# Substitutions in a minibinder against a Listeria Crp/Fnr family regulator

The starting design was an 84-residue minibinder that laid two helices across a mostly helical surface of its target, a Crp/Fnr family transcriptional regulator from Listeria. All structures and binding effects described here were computed, not observed.

Target sequence: MFYETSEFKEWRSVFWNATRYEAGQICYKSSEANDDKVLLVRQGTLLVQVDNRRGEKVNTEILVEGELLNIETLIDQSSIWEIPNFIQYQVFALTPVTLYEVEKEFLLSHLYVEPRKYHHLFERSIMQLIHISFSNFISIQGTRLKVAWALFRIIGKVGVVSSQDPELVFIPPFVTQTFIAQLSNSGKARTNEAIKELSELDIIARWKPKCRLIHLGHLTRYLKQEIGD

Starting binder: MKKKFLKKVLKFRYKKAKSNGDEVKEELLEIADELEKFVKKGNSSSSFEKAIIKILRSKVDKFVEKNQKRALKFLKREIKKLEE

The two are predicted to dock like this:
Amino acid sequence: MFYETSEFKEWRSVFWNATRYEAGQICYKSSEANDDKVLLVRQGTLLVQVDNRRGEKVNTEILVEGELLNIETLIDQSSIWEIPNFIQYQVFALTPVTLYEVEKEFLLSHLYVEPRKYHHLFERSIMQLIHISFSNFISIQGTRLKVAWALFRIIGKVGVVSSQDPELVFIPPFVTQTFIAQLSNSGKARTNEAIKELSELDIIARWKPKCRLIHLGHLTRYLKQEIGD
Amino acid sequence: MKKKFLKKVLKFRYKKAKSNGDEVKEELLEIADELEKFVKKGNSSSSFEKAIIKILRSKVDKFVEKNQKRALKFLKREIKKLEE
């Protein structure tokens, strides 16, 4: 990872600093943003959440090591395609978290000076764009496919492969039915039904409060069949 | 970190940024190639991913030009701060 290199580390206290957060703490609010800093996840898991007009919480993304909290800060504000300021979001720690607070212009200049050292940051950003595009396509589909896609995203971020069977993946306890409903933008009752249906299809191998186990191979095949070739 | 050392490092990075355009272009095209392989391996023939990759390739020269100017402006400003 680029932030583990000596070239990045030598700039600590000059262009970046580390900050720690406890689980449950708010790490960033777009309403209180400092446009000069970009926040990089060094360790831990975070949740991006938007409030709708009725105060309801919508989970939009999970952030893990190597990802940025406020990537829109990198976009040129003089562009005709300006990101609107009226959409507000916040980021919480789901676990203990360490963030690197990096000066924006330093990060951008070092992508230009040392591009091979920052290669994976570019790749991660583009993969996030592709995943958001799939989420938009999936948003008009039935609840079962939306829930399956949410599980696939969760596994990619926080899944732990079983030591006993490499096709089985554990997901963390914070991934509740409500969490999935909020991530898939689905109703709670319809989400619960979708979970039952995915269990009947042997995509969800176990669904208990202390053990949630997903069959990644079956999930992948299901998604390929439903999205189409 | 001492002012004199920082200034020396920033001046070195300034010189590298002035000459680095071809390396940045090569890296962006390599990333586009890697993404194209990923899309093909995923067995999905999505026109959206292909369009994104095509746009990325077509914008490389403008990206290099814009970001070179931005990098040089930043480094020159930070060097000047250390001279004060």

Along binder helix 1, L6, V9 and L10 gathered around target W11, E27 paired with target R116, and I31 and L35 covered a largely nonpolar patch including target F122 and I126. Helix 2 placed binder F74 against target F15 and F106. Both helices met target Y112. Each round tested one substitution against the baseline, the best design up to that point.

## Round 1: E27D

When edited by E27D, the binder was predicted to bind the target less strongly. In helix 1, E27 had rested against target P115, formed a salt bridge with target R116 and hydrogen-bonded to target H119. The variant could not be placed reliably. Aspartate keeps the charge but is one methylene shorter, so it may have been unable to reach both polar partners. E27 was retained.

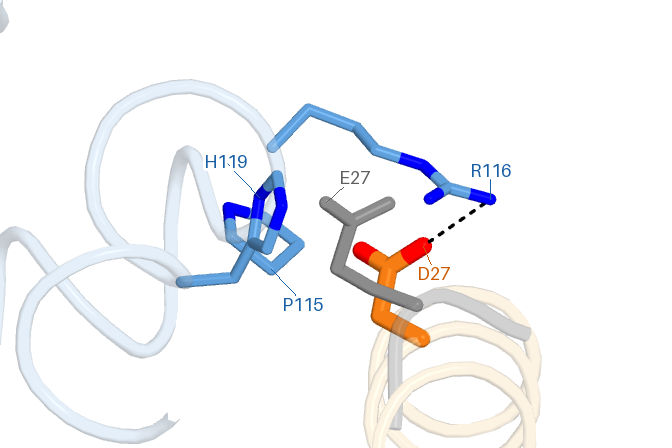
Binder E27D, with the old side chain in gray, the new one in orange, and target P115, R116 and H119 in blue. These views use one predicted model apiece and draw its polar contacts as dashes; the text follows the consensus of the predictions, so the two can differ.

## Round 2: L10N

Once L10N was in the sequence, predicted affinity was far lower. L10 had belonged to the helix 1 cluster around target W11, and no dependable model of the new complex emerged. A polar amide is costly to bury and was probably a poor replacement for leucine against the indole ring. The baseline stood.

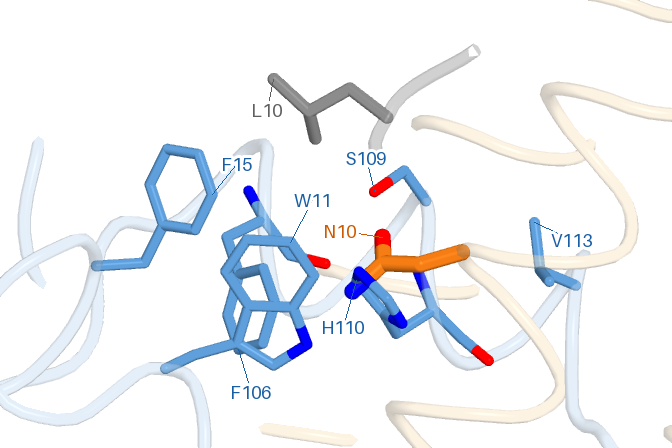
Binder L10N, laid onto the earlier design's pose, near target W11, F15 and F106.

## Round 3: N20Y

The prediction was that N20Y greatly weakened binding. N20, in helix 1, had touched target Y112 and hydrogen-bonded to the backbone of target Y112 and V113. The variant's position was uncertain, but a bulky ring presumably could not reproduce a small amide's close approach to the main chain. The substitution was discarded.

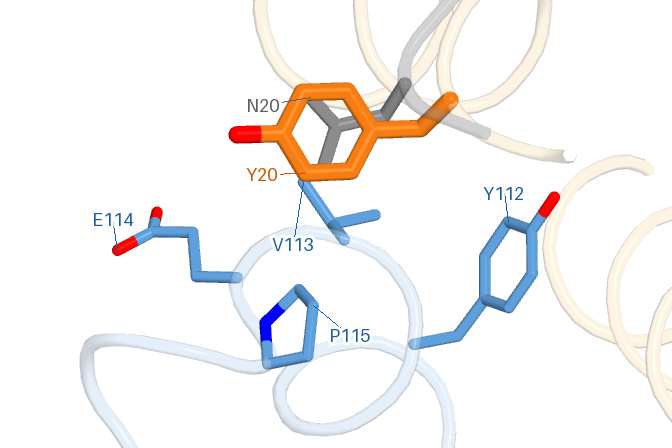
Binder N20Y beside target Y112, V113, E114 and P115.

## Round 4: Q68Y

For the Q68Y variant, binding was expected to fall sharply relative to the baseline. Q68, in helix 2, had lain against target Y112. Two tyrosines can stack, but no trustworthy arrangement was found for this complex. Crowding by the added ring was one possible cause. Q68 stayed.

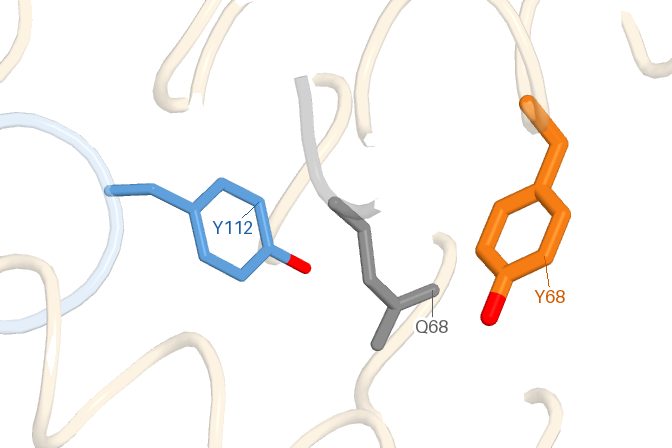
Binder Q68Y, superimposed on the earlier design's pose, with target Y112.

## Round 5: I55D

When edited by I55D, the binder was predicted to bind far more strongly. I55, in helix 2, had made no lasting contact with the target, and D55 only grazed target I80 and W81, too little to explain the gain.

Other contacts shifted. Binder R13 gave up a salt bridge with target E114, gaining a hydrogen bond to the backbone of target E7 and contact with target F106. Binder E23 formed a salt bridge with target R116, while binder N20 and F38 no longer rested against target Y112 and M127, respectively. The benefit may thus have come indirectly, from a different seating of the helices. The I55D variant became the baseline.

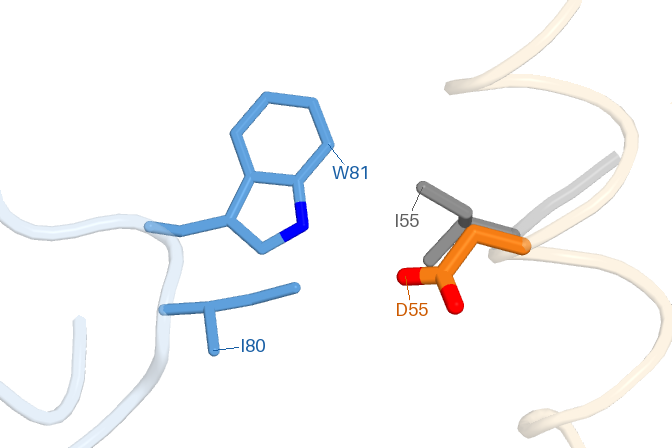
Binder I55D near target I80 and W81, with the old binder laid onto the new pose.

## Round 6: I31F

With I31F in the sequence, computed affinity was lower. In the new baseline, I31 of helix 1 had touched target F122 and I126, whereas F31 reached only F122. Binder E23 also lost its salt bridge with target R116, and binder V24 parted from target L111. The rigid ring may have been too large, propping the helix away. I31F was not kept.

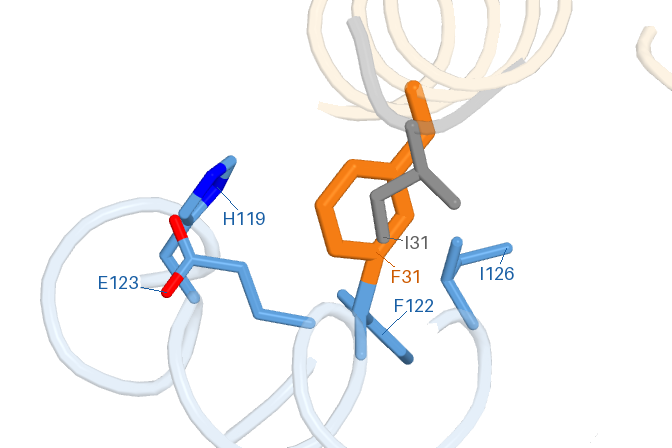
Binder I31F among target H119, F122, E123 and I126.

## Round 7: L35M

The calculation suggested that L35M weakened binding. L35, in helix 1, had spanned target I126 and L129, but methionine held only I126. Binder N20 and F38 recovered their earlier contacts, while binder R13 and E23 lost those gained in round 5. The flexible, unbranched chain perhaps supported that seating less well than leucine. L35 remained.

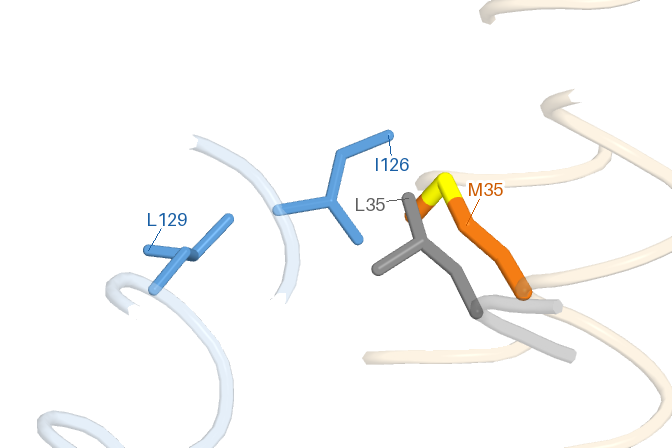
Binder L35M with target I126 and L129.

## Round 8: E26P

Binding of the E26P variant was expected to drop far below the baseline. Neither residue at this helix 1 position made persistent contact with the target. Nevertheless, binder K16 lost a hydrogen bond to the backbone of target V113, binder E23 its salt bridge, and binder V64 its packing against target Y112. Proline lacks the amide hydrogen that a helix needs, so it probably distorted the scaffold. It was rejected.

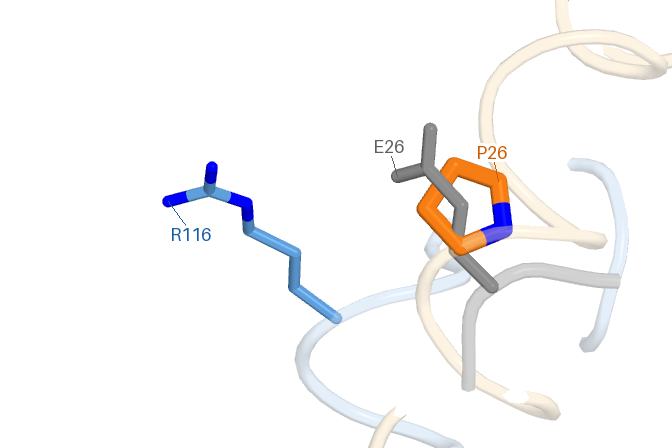
Binder E26P, shown with target R116.

## Round 9: Q68A

Edited by Q68A, the binder was modelled as binding much less strongly. The backbone of Q68, in helix 2, had hydrogen-bonded to target Y112 in this baseline. Alanine still touched that tyrosine, but the bond disappeared. Binder R13 also turned from target E7, W11 and F106 back to target E114, and new contacts from binder L6 and N20 evidently did not compensate. Since both a larger and a smaller residue fared badly, glutamine may have provided the spacing that this site needed. The baseline was unchanged.

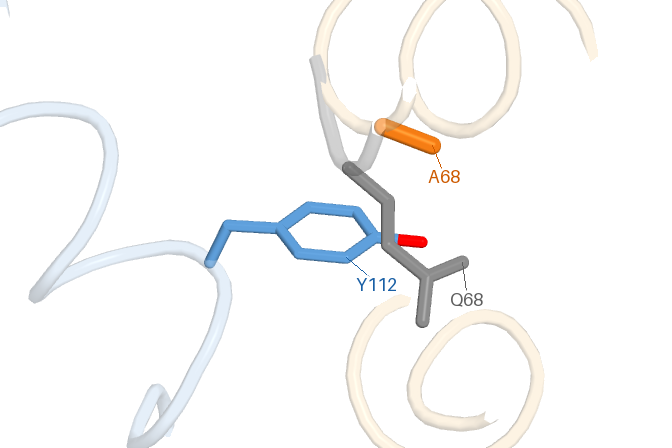
Binder Q68A next to target Y112.

## Round 10: F74Y

Once F74Y was present, predicted affinity was much lower. F74, in helix 2, had nestled among target F15, E105, F106 and S109. Tyrosine gained a hydrogen bond to target E103 but left target F15 and S109. Binder E78 came near the like charge of target E103, and binder R13 and K16 lost their bonds to the target backbone. Accommodating the hydroxyl apparently cost more than its hydrogen bond returned. F74 was kept.

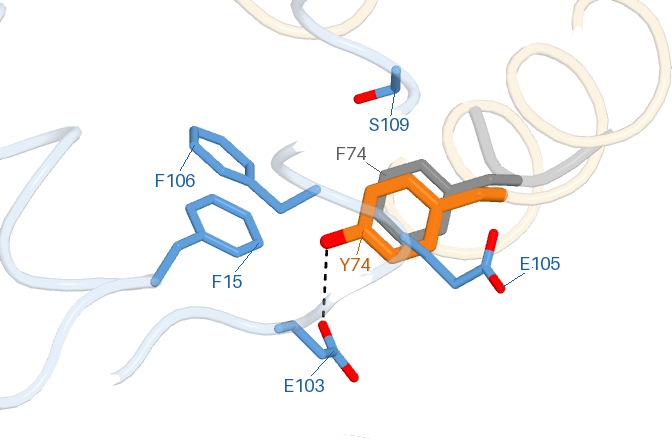
Binder F74Y among target F15, E103, E105, F106 and S109.

## Round 11: A71P

The prediction was that A71P severely weakened binding. Proline touched target S109 and Y112 just as alanine had, so local contacts did not explain the result. Further away, binder K16 lost its bond to target V113, and binder V24 its contact with target L111. Proline may have strained helix 2 and displaced its neighbor. A71 stayed.

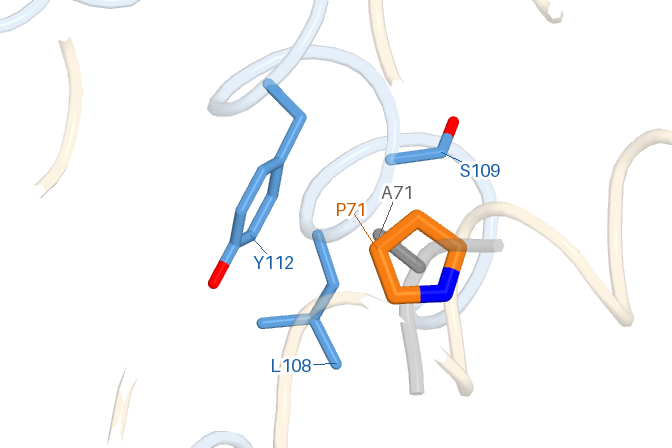
Binder A71P beside target L108, S109 and Y112.

## Round 12: E78I

For the E78I variant, binding was expected to decrease greatly. E78, late in helix 2, had leaned against target F15. A nonpolar residue might seem suited to that ring, but the variant had no reliable placement, leaving the cause unclear. Isoleucine's branching near the backbone may have fitted poorly. The baseline held.

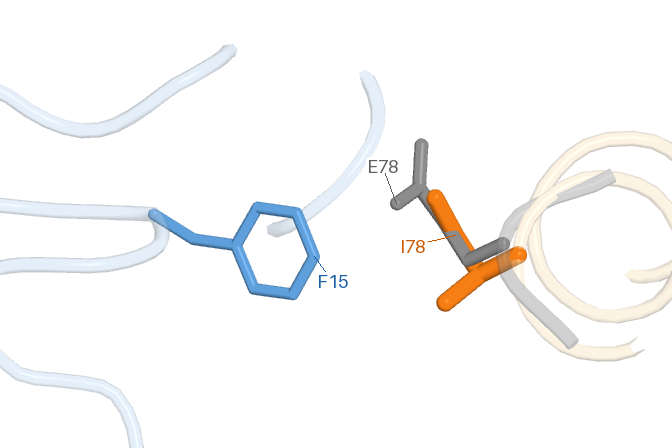
Binder E78I with target F15.

## Round 13: I31V

When edited by I31V, the binder was predicted to bind more strongly. Where isoleucine in helix 1 had touched target F122 and I126, valine met target H119, F122 and E123. In helix 2, binder E49 and L56 regained contact with target I130 and I126, respectively, and binder R70 hydrogen-bonded to the backbone of target L74. Taken with I31F, this suggested that less bulk here let both helices settle against the target. I31V joined I55D in the baseline.

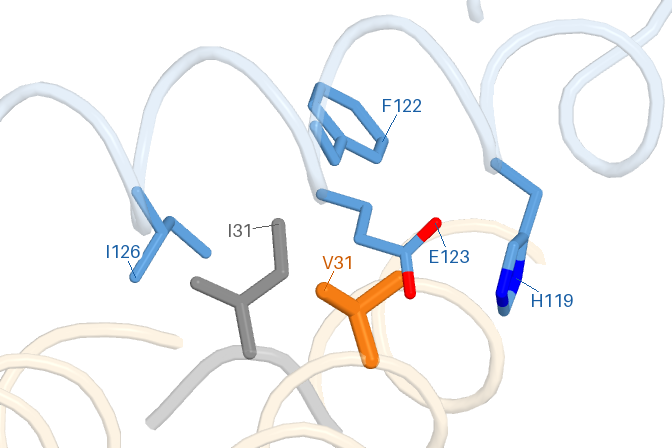
Binder I31V among target H119, F122, E123 and I126.

## Round 14: A17L

With A17L in the sequence, computed affinity was far lower. A17, in helix 1, had sat against target Y112, and the variant could not be positioned with confidence. Several binder residues already surrounded that tyrosine, probably leaving room for a methyl group but not for leucine. A17 was retained.

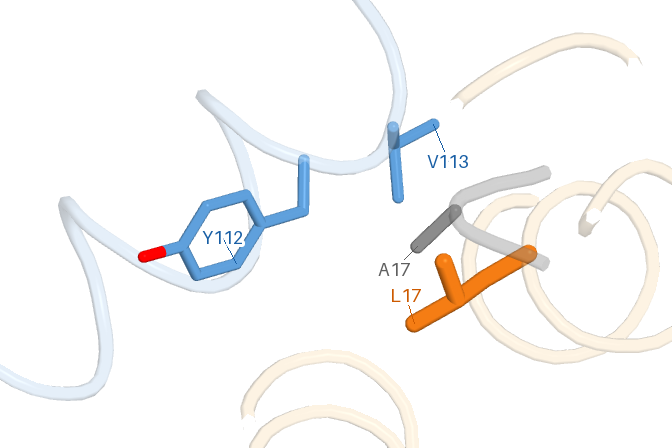
Binder A17L beside target Y112 and V113.

## Round 15: R13H

The calculation suggested that R13H weakened binding. From helix 1, R13 had hydrogen-bonded to target H110 and the backbone of target E7 while lying along target W11, F106 and V113. Histidine kept only the W11 and V113 contacts, probably because it lacked arginine's reach and multiple hydrogen-bond donors. Binder K59 picked up target I80 and W81, but binder N67 left target L108 and binder R70 lost its bond to target L74. R13 remained.

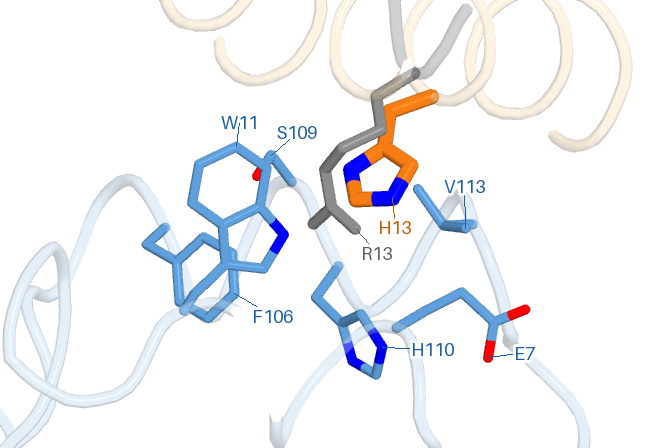
Binder R13H among target E7, W11, F106, H110 and V113.

## The resulting design: I31V/I55D

The best design carried I31V/I55D and was predicted to bind far more strongly than the starting one, with a confidently modelled interface.

Final binder: MKKKFLKKVLKFRYKKAKSNGDEVKEELLEVADELEKFVKKGNSSSSFEKAIIKDLRSKVDKFVEKNQKRALKFLKREIKKLEE

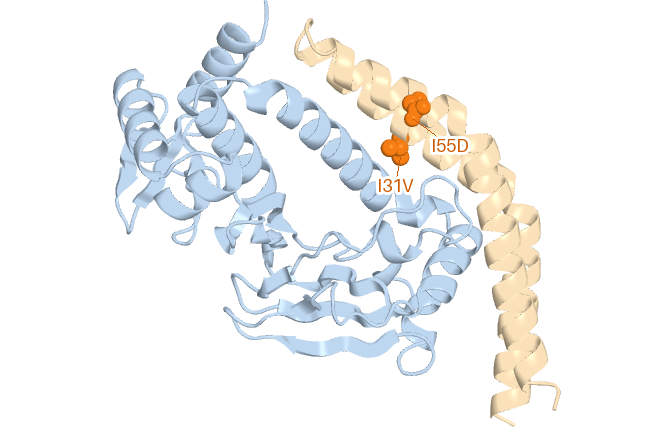
The whole final complex, with the target in pale blue, the binder in pale orange, and binder V31 and D55 as orange spheres.

## What the predictions favored

Around target Y112, the predictions favored a close fit: small A17 and A71 on the binder, with amides at N20 and Q68. The target's aromatic patch of W11, F15 and F106 suited nonpolar binder L10 and F74, with E78 preferred over isoleucine at its edge. Long, charged side chains were favored at binder R13, reaching target E7 and H110, and at binder E27, reaching target R116 and H119.

The surface around target F122 and I126 suited branched aliphatic residues, a compact valine at binder position 31 and leucine at 35. Aspartate was strongly favored over isoleucine at binder position 55, although it scarcely met the target.

The predictions argued against adding bulk beside target Y112 or F122, shortening the long charged side chains, introducing polar groups at binder positions 10 and 74, and placing proline within either helix, even where it did not contact the target.